# Editing an antibody against a WYL domain-containing protein

The starting design is an antibody Fv that sits across a helix and neighbouring loops and strands of its target, a WYL domain-containing protein from Gemmatimonadaceae. All structures and binding effects here are predicted by computer, with nothing measured at the bench.

Target: MNIAICDAIRARRLLRFSYGGYERIVEPHYYGVNTAGHEAVSGWLVGGWSASEPEPGWRMFLVDAMSDVAATADSFEGPREGYNANDPHFVRVYCQLET

Starting design: VH: EVKLEESGGGLVQPGRSMKLSCVASGFTFSSVFMNWVRQSPEKGLEWIAQILRGSPNQETYYSDSVKGRFTISRDDSKSSVYLQMKNLRSEDMGIYYCTWRNSSRSNWGQGTSVTVSS VL: DVVMTQTPLSLPVSLGDQASISCRSSQSLQLSGGLTLLHWYLQKPGQSPKLLIHRLSNRASGVPDRFSGSGSGTDFTLKISRVEAEDLGVYFCSQSVQIQVTFGGGTKLELK

This is the structural model for those sequences.
């Protein structure tokens, strides 16, 4: 369990990390063990500043594939549309956004 | 209307203790994290401490300049945040603000003055 | 910690002048997706600081369009196209890339 991810969720802070060769900026909403047994973060990928960027939206990130995980002091308004407090993709919850 | 009102400042001798308070109104206090920021002529604005919102585990963060000497706490039933300052030094002198912000807005109290002199 | 350096320390102006305030950071404040976590505050005499510009160029609610923020990487500028009396005070830049929020030393905008 990565405490920095839980702290970012509790404080509603933007989380930054490297994943798949790209820097990711995410609004982390849900952190735990998914149905495949992998530690994962569900969050809203912040994007859409240019036409060539992926659209913003929900993503699941496998923690084993993250590197350089750090929170910012900048916050987000949450939860995003589509947030499920009982997310069926997870079998165990470490931290989630409280509403 | 959001309102933050600090109190508890004043004159204190080096090495002594002081507790600051901040009372909030106009928003759901338990749903935000709170900060203390101080302002001095020598160092300008400095972030000091943060306390996360009310959950069973209200995590706290401190700047290195005050870690081990200052303690931030909150009482959600009184809509209040506190800063317990121990072993005060001359470099702790300044105006102390309680603050919170989201991505597009910030809210600061008027500040309470702390003077550290012998 | 990210060091924020402002210039000038004092900026004397006449009303109606254009003003330009510089802020430099010791590390890049620019993140992927065009996000830059650089903010500007104005502290008017006798008041606490108030948010003026957030995330590089976004004016806070009620801030007039004569204020604009720009920059990239480590170099940032706040511009006031026509200074008015209510604009006088001390301007601070701030970064929120790290949990340890840091501020510039301030630039005092004052009448000549």
């Amino acid at each position: 369990m990565n405490i920095a991810i839980c702290d970012a969720i509790r404080a509603r802070r933007l989380l930054r990390f490297s994943y798949g060769g790209y820097e990711r900026i995410v609004e982390p909403h849900y952190y735990g063990v998914n149905t495949a047994g992998h530690e994962a973060v569900s969050g809203w990928l912040v994007g859409g500043w240019s036409a060539s960027e992926p659209e913003p939206g929900w993503r699941m990130f496998l923690v084993d594939a993250m590197s350089d995980v750090a929170a910012t002091a900048d916050s987000f308004e949450g939860p995003r549309e589509g947030y499920n407090a009982n997310d069926p993709h997870f079998v165990r919850v470490y931290c989630q956004l409280e509403t | 209307e959001v309102k933050l009102e600090e109190s508890g400042g004043g004159l204190v001798q080096p090495g002594r203790s002081m507790k600051l308070s901040c009372v909030a109104s106009g928003f759901t206090f338990s749903s935000v994290f709170m900060n203390w920021v101080r302002q001095s002529p020598e160092k300008g604005l400095e972030w000091i401490a943060q306390i996360l919102r009310g959950s069973p585990n209200q995590e706290t963060y401190y700047s290195d300049s005050v870690k081990g000497r200052f303690t931030i706490s909150r009482d959600d039933s009184k809509s209040s945040v506190y800063l317990q300052m121990k072993n005060l030094r001359s470099e702790d002198m300044g105006i102390y603000y309680c603050t919170w912000r989201n991505s597009s807005r910030s809210n600061w109290g008027q500040g309470t003055s702390v003077t550290v002199s012998s | 910690d990210v060091v924020m350096t402002q210039t000038p320390l004092s900026l004397p102006v006449s009303l109606g002048d254009q003003a330009s305030i510089s802020c430099r950071s010791s590390q890049s404040l620019q993140l992927s997706g065009g996000l830059t976590l650089l903010h500007w505050y104005l502290q008017k005499p006798g008041q606490s600081p108030k948010l003026l510009i957030h995330r590089l160029s976004n004016r806070a609610s009620g801030v007039p369009d004569r204020f604009s923020g720009s920059g990239s990487g480590t170099d940032f500028t706040l511009k006031i196209s026509r200074v008015e009396a209510e604009d006088l005070g001390v301007y601070f830049c701030s970064q929120s890339v790290q949990i340890q929020v840091t501020f510039g030393g301030g630039t005092k905008l004052e009448l000549k």

Binder residues carry H: for the heavy chain or L: for the light chain, and target residues have no prefix. Numbering runs sequentially along each chain, without an antibody numbering scheme.

The heavy chain covers the helix, with H:F33 against A11 and H:L52 against R10 and A11. The light chain reaches E23 and I25 on a strand and lies along the loop from A71 to S75. There, D74 forms salt bridges with H:R101 and L:R55 and hydrogen bonds with L:H39 and L:S96.

Each round is compared with the parent, the best design so far.

## Round 1: H:L52->F and L:G33->D

Q: H:L52 in CDR-H2 rests on R10 and A11, while L:G33 in CDR-L1 grazes W49. What happens with phenylalanine and aspartate in their places?

A: The pair is predicted to be strongly deleterious, and the parent stays. No reliable pose emerges. A rigid ring may crowd the helix, or CDR-L1 may need glycine's flexibility.

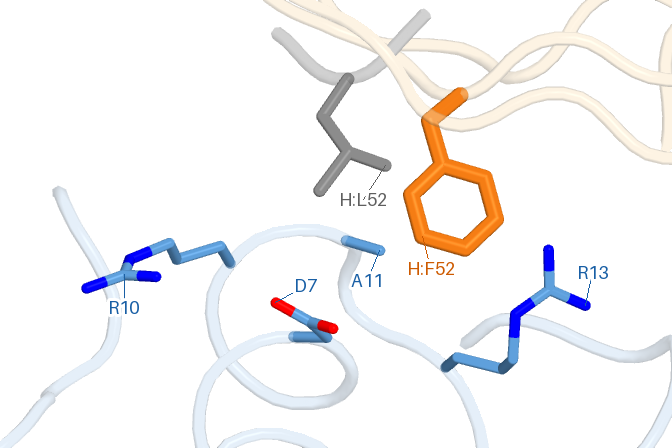
H:L52->F beside D7, R10, A11 and R13, with the old side chain gray, the new one orange and target residues blue. Dashes in these pictures mark polar contacts in a single prediction; the text follows the consensus of the predictions, so the two can differ.

## Round 2: L:L56->A and L:I99->L

Q: L:L56 in CDR-L2 has no lasting target contact, and L:I99 in CDR-L3 lies against R13 and A71. How do alanine and leucine fare?

A: They come out far behind in the prediction and are dropped. The binder cannot be placed with confidence, and the contacts do not explain so large a loss.

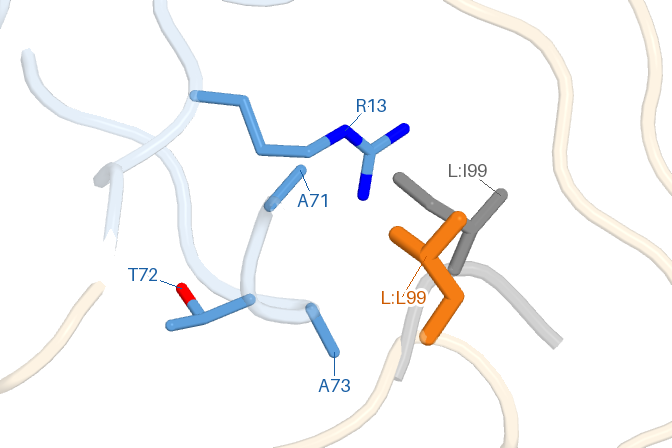
L:I99->L with R13, A71, T72 and A73.

## Round 3: H:S103->D and L:R55->K

Q: H:S103 in CDR-H3 brushes S75 and E77. L:R55 in CDR-L2 pairs with D74 and hydrogen-bonds to the S75 backbone. What do aspartate and lysine do here?

A: The variant is far inferior by the score, so the parent stands. Its pose is uncertain. Aspartate may be repelled by this acidic loop, and lysine keeps arginine's charge but may not reproduce its hydrogen bonds.

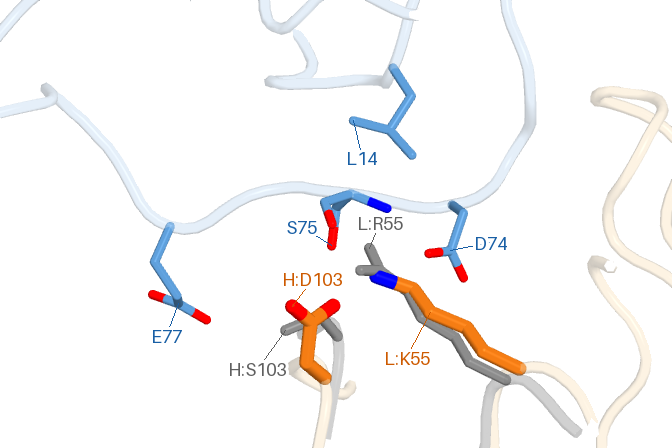
H:S103->D and L:R55->K laid onto the parent's pose, near D74, S75 and E77.

## Round 4: H:S103->F and L:G33->R

Q: H:S103 only skims S75 and E77, as L:G33 does W49. What if they grow into phenylalanine and arginine?

A: This is predicted to be very harmful and is not kept. There is no dependable pose to inspect, but either large side chain could be too much for a site that held a small one.

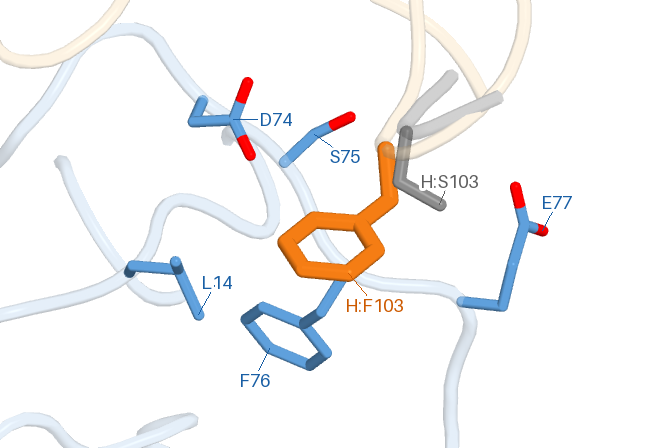
H:S103->F laid onto the parent's pose, with L14 and D74 through E77.

## Round 5: H:R101->V and L:S32->R

Q: H:R101 in CDR-H3 forms a salt bridge with D74, and L:S32 in CDR-L1 hydrogen-bonds to the backbone and side chain of E23. How do valine and arginine compare?

A: They come out behind in the prediction, leaving the parent in place. The pose is unresolved. Valine cannot form a salt bridge, and arginine, though opposite in charge to E23, may be too long for serine's close fit.

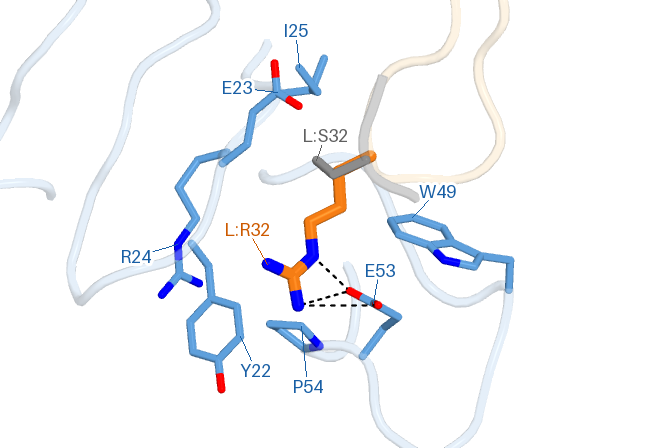
L:S32->R with Y22 through I25, W49 and E53.

## Round 6: H:S103->R and L:G33->N

Q: H:S103 lightly touches S75 and E77, and L:G33 sits at the edge of W49. What comes of arginine and asparagine?

A: By the score, the result is far inferior to the parent, which stays. No convincing pose forms. Acidic, aromatic and basic replacements for H:S103 have now all lost, hinting at a size limit, although each came with another edit.

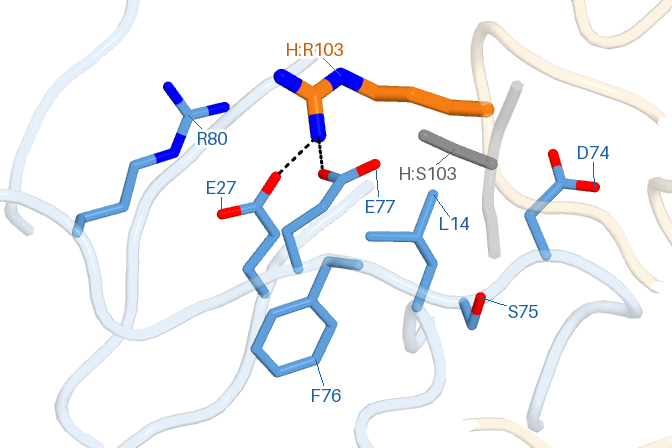
H:S103->R with L14, E27, D74 through E77 and R80.

## Round 7: H:R53->L and L:G33->N

Q: H:R53 in CDR-H2 hydrogen-bonds to the E98 backbone but lies near the like-charged R12. What if it becomes leucine while L:G33, beside W49, becomes asparagine?

A: The combination is predicted to be highly deleterious and is discarded. The binder finds no settled position. Every variant replacing L:G33 has fared badly, which suggests that glycine matters, but losing the H:R53 hydrogen bond could also contribute.

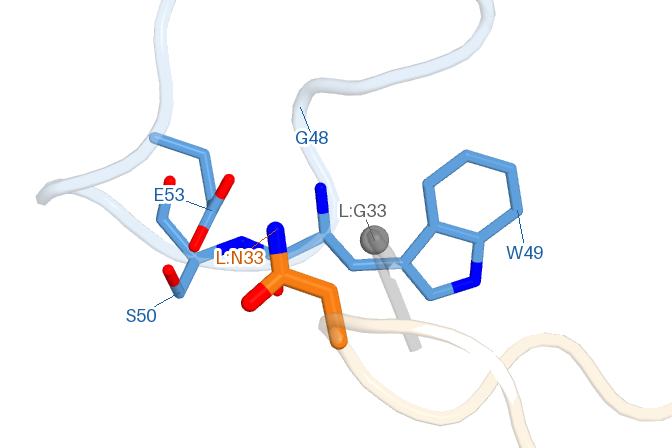
L:G33->N laid onto the parent's pose, near G48, W49, S50 and E53.

## Round 8: H:N102->L and L:I99->R

Q: H:N102 in CDR-H3 hydrogen-bonds to E77, and L:I99 leans on R13 and A71. What is the effect of leucine and arginine?

A: The edits are predicted to be harmful, so the parent remains. H:L102 has no stable target contact, and L:R99 puts a positive charge near R13. The lost bond and the repulsion probably outweigh gains such as a salt bridge from H:R101 to E77.

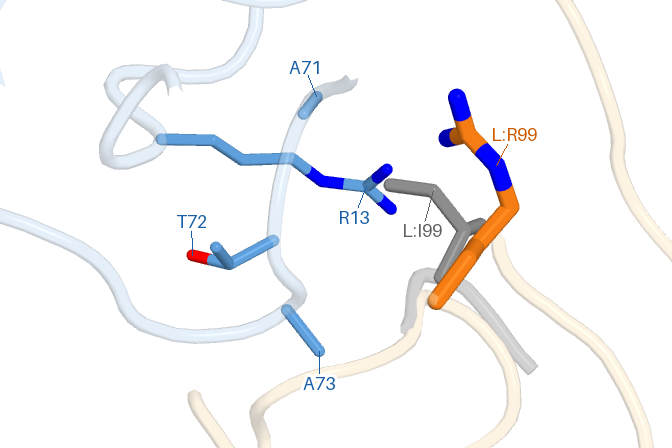
L:I99->R with R13, A71, T72 and A73.

## Round 9: H:F33->P and H:L52->R

Q: H:F33 in CDR-H1 touches A11, and H:L52 touches R10 and A11. How does the design respond to proline and arginine?

A: It comes out far behind in the prediction, and neither edit is kept. The pose is unreliable. Proline may distort CDR-H1, and arginine would bring positive charge toward R10 and R13.

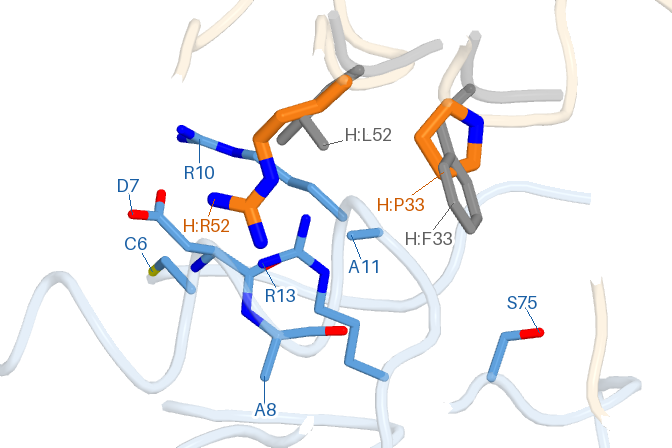
H:F33->P and H:L52->R laid onto the parent's pose, near D7, R10, A11 and R13.

## Round 10: L:S96->D and L:I99->F

Q: L:S96 in CDR-L3 bonds backbone to backbone with A73 and D74, and also hydrogen-bonds to the D74 side chain. L:I99 meets R13 and A71. What follows from aspartate and phenylalanine?

A: The pair is predicted to be very harmful, and the parent holds. With no trustworthy pose, one plausible cause is repulsion between the new aspartate and D74. The ring's bulk is another.

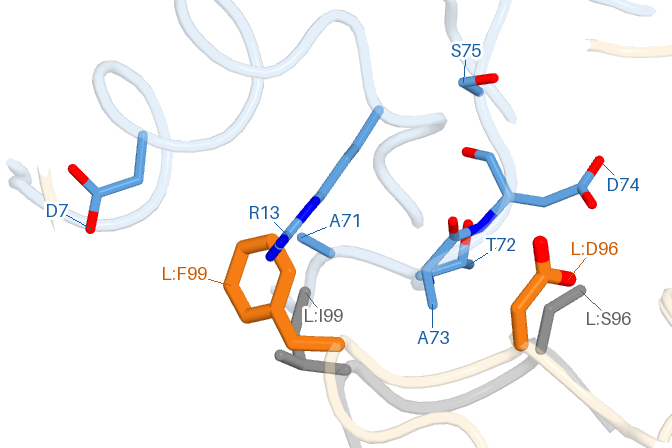
L:S96->D and L:I99->F laid onto the parent's pose, with R13 and A71 through S75.

## Round 11: H:F33->N and L:S96->T

Q: H:F33 sits against A11, and L:S96 holds A73 and D74. What do asparagine and threonine change?

A: Together they are predicted to be beneficial, and this becomes the parent. H:N33 still touches A11 and adds a hydrogen bond to its backbone, while L:T96 keeps serine's contacts. The backbones of H:R53 and H:N57 now bond to R10, and that of H:S103 to S75, though some packing on R10 and D7 is lost. The added hydrogen bonds may explain the gain, but neither edit can be credited alone.

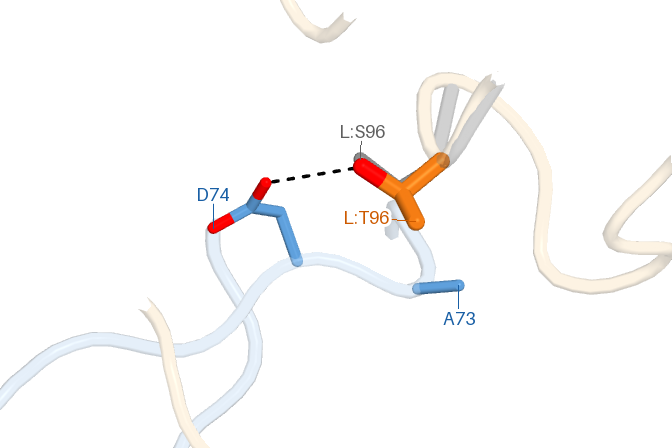
L:S96->T with A73 and D74.

## Round 12: L:G34->Y and L:I99->L

Q: L:G34 in CDR-L1 just reaches W49, and L:I99 rests on R13 and A71. Where do tyrosine and leucine leave the design?

A: The change is predicted to be neutral, and the parent is retained. L:Y34 lies against E53 and L:L99 adds contact with A73, perhaps offset by lost hydrogen bonds from L:S32 to E23 and H:R53 to R10. Tolerance of leucine here casts suspicion on L:L56->A in round 2, though the parent differed.

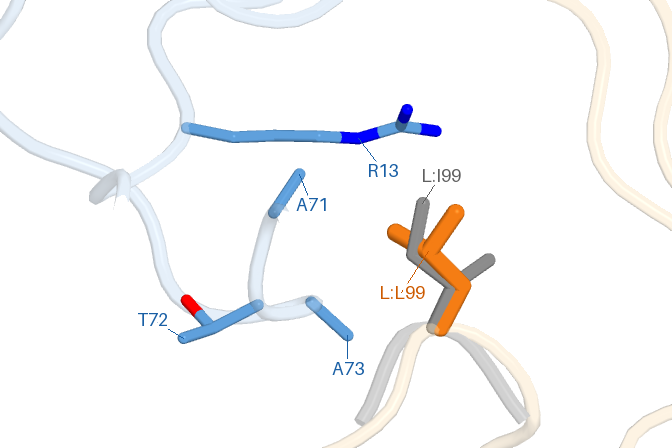
L:I99->L beside R13 and A71 through A73.

## Round 13: H:N33->R and L:T96->V

Q: H:N33 hydrogen-bonds to the A11 backbone, and L:T96 to D74. What happens with arginine and valine?

A: This variant is far inferior by the score and is set aside. H:R33 bonds to the backbones of A11 and A73 but sits near the positive R13. L:V96 keeps the backbone pairing, yet has no hydroxyl for the D74 side chain. Either change could be costly, as could the loss of CDR-H2 backbone bonds to R10.

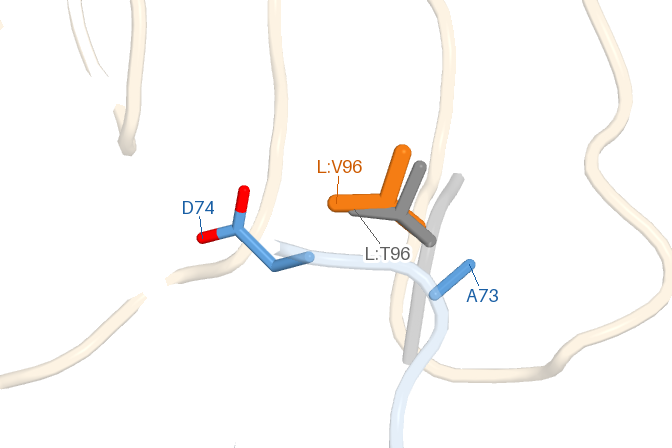
L:T96->V with A73 and D74.

## Round 14: H:S103->G and L:L31->I

Q: H:S103 bonds through its backbone to S75, and L:L31 in CDR-L1 lies on I25. How do glycine and isoleucine perform?

A: They are predicted to be deleterious, so the parent is unchanged. H:G103 keeps the S75 bond, and L:I31 touches R16 as well as I25. The cost may lie elsewhere: although H:R101 gains contacts, H:R53 loses bonds to R10 and E98, and L:S32 loses a hydrogen bond to E23.

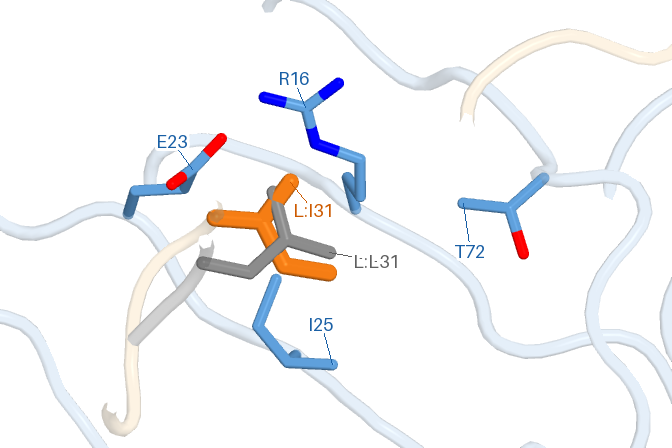
L:L31->I with R16, E23, I25 and T72.

## Round 15: H:S31->K and H:E59->G

Q: H:S31 in CDR-H1 makes no consistent contact, while H:E59 in CDR-H2 presses against D7, another acid. What do lysine and glycine bring?

A: The pair comes out ahead in the prediction and is carried forward. H:K31 only grazes T99, and H:G59 has no lasting contact. Relief of repulsion at D7 is a likely reason, though the edits are not tested separately.

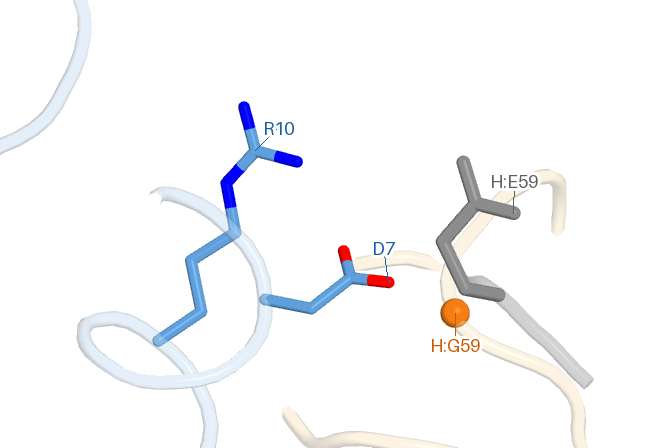
H:E59->G with D7 and R10.

## Round 16: H:L52->M and H:Q58->D

Q: In the parent's CDR-H2, H:L52 touches D7 and A11, and H:Q58 has no regular partner on the target. What about methionine and aspartate?

A: These edits are predicted to be helpful, and both are kept. H:M52 spreads over D7, R10, A11 and R13, H:D58 forms a salt bridge with R10, and H:R53 regains its backbone bond to R10. Methionine's flexibility and the new charge pairing may both contribute.

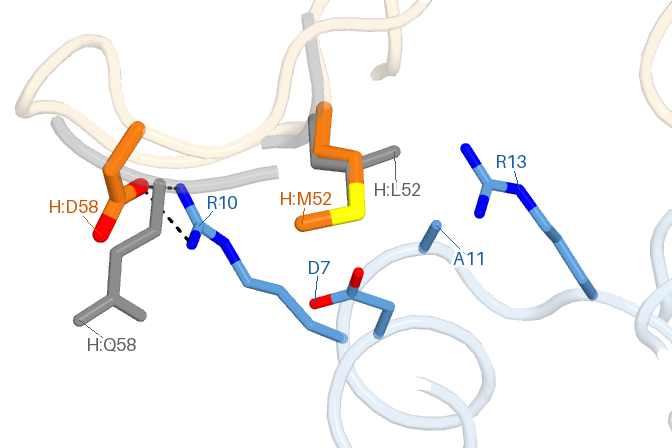
H:L52->M and H:Q58->D with D7, R10, A11 and R13.

## The edits carried forward

The round 16 design is the best overall, far superior to the start by the score, and its predicted interface is confident. It carries H:S31->K, H:F33->N, H:L52->M, H:Q58->D, H:E59->G and L:S96->T.

Final design: VH: EVKLEESGGGLVQPGRSMKLSCVASGFTFSKVNMNWVRQSPEKGLEWIAQIMRGSPNDGTYYSDSVKGRFTISRDDSKSSVYLQMKNLRSEDMGIYYCTWRNSSRSNWGQGTSVTVSS VL: DVVMTQTPLSLPVSLGDQASISCRSSQSLQLSGGLTLLHWYLQKPGQSPKLLIHRLSNRASGVPDRFSGSGSGTDFTLKISRVEAEDLGVYFCSQTVQIQVTFGGGTKLELK

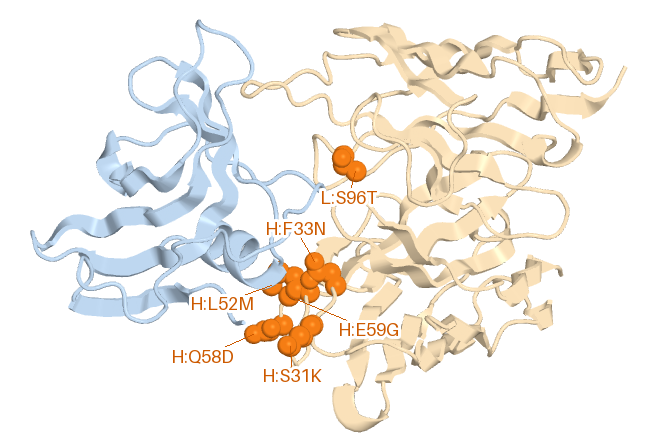
The final complex, with the target pale blue, the binder pale orange and side chains that differ from the start as orange spheres.

## What this target wants from a binder

Since the edits came in pairs, preferences at single positions are inferences. Around the helix, the predictions favor a compact hydrogen-bonding residue facing A11 (H:N33), a flexible hydrophobic one across the surface (H:M52), and an acid that reaches R10 (H:D58), with none pressed against D7.

At D74, they favor keeping a polar network: the charge of L:R55, the hydrogen bond from L:H39, and the hydroxyl and backbone of L:T96. On the strand, the best design retains small, polar L:S32 at E23, with L:L31 and L:L35 covering I25. An aliphatic side chain such as L:I99 suits the patch at R13 and A71.

The predictions argue against adding positive charge near R13, placing acids beside D74, enlarging H:S103 or replacing L:G33. This site mixes acidic and basic residues closely, so a new charge is expected to help only where it meets an opposite one without crowding its own kind.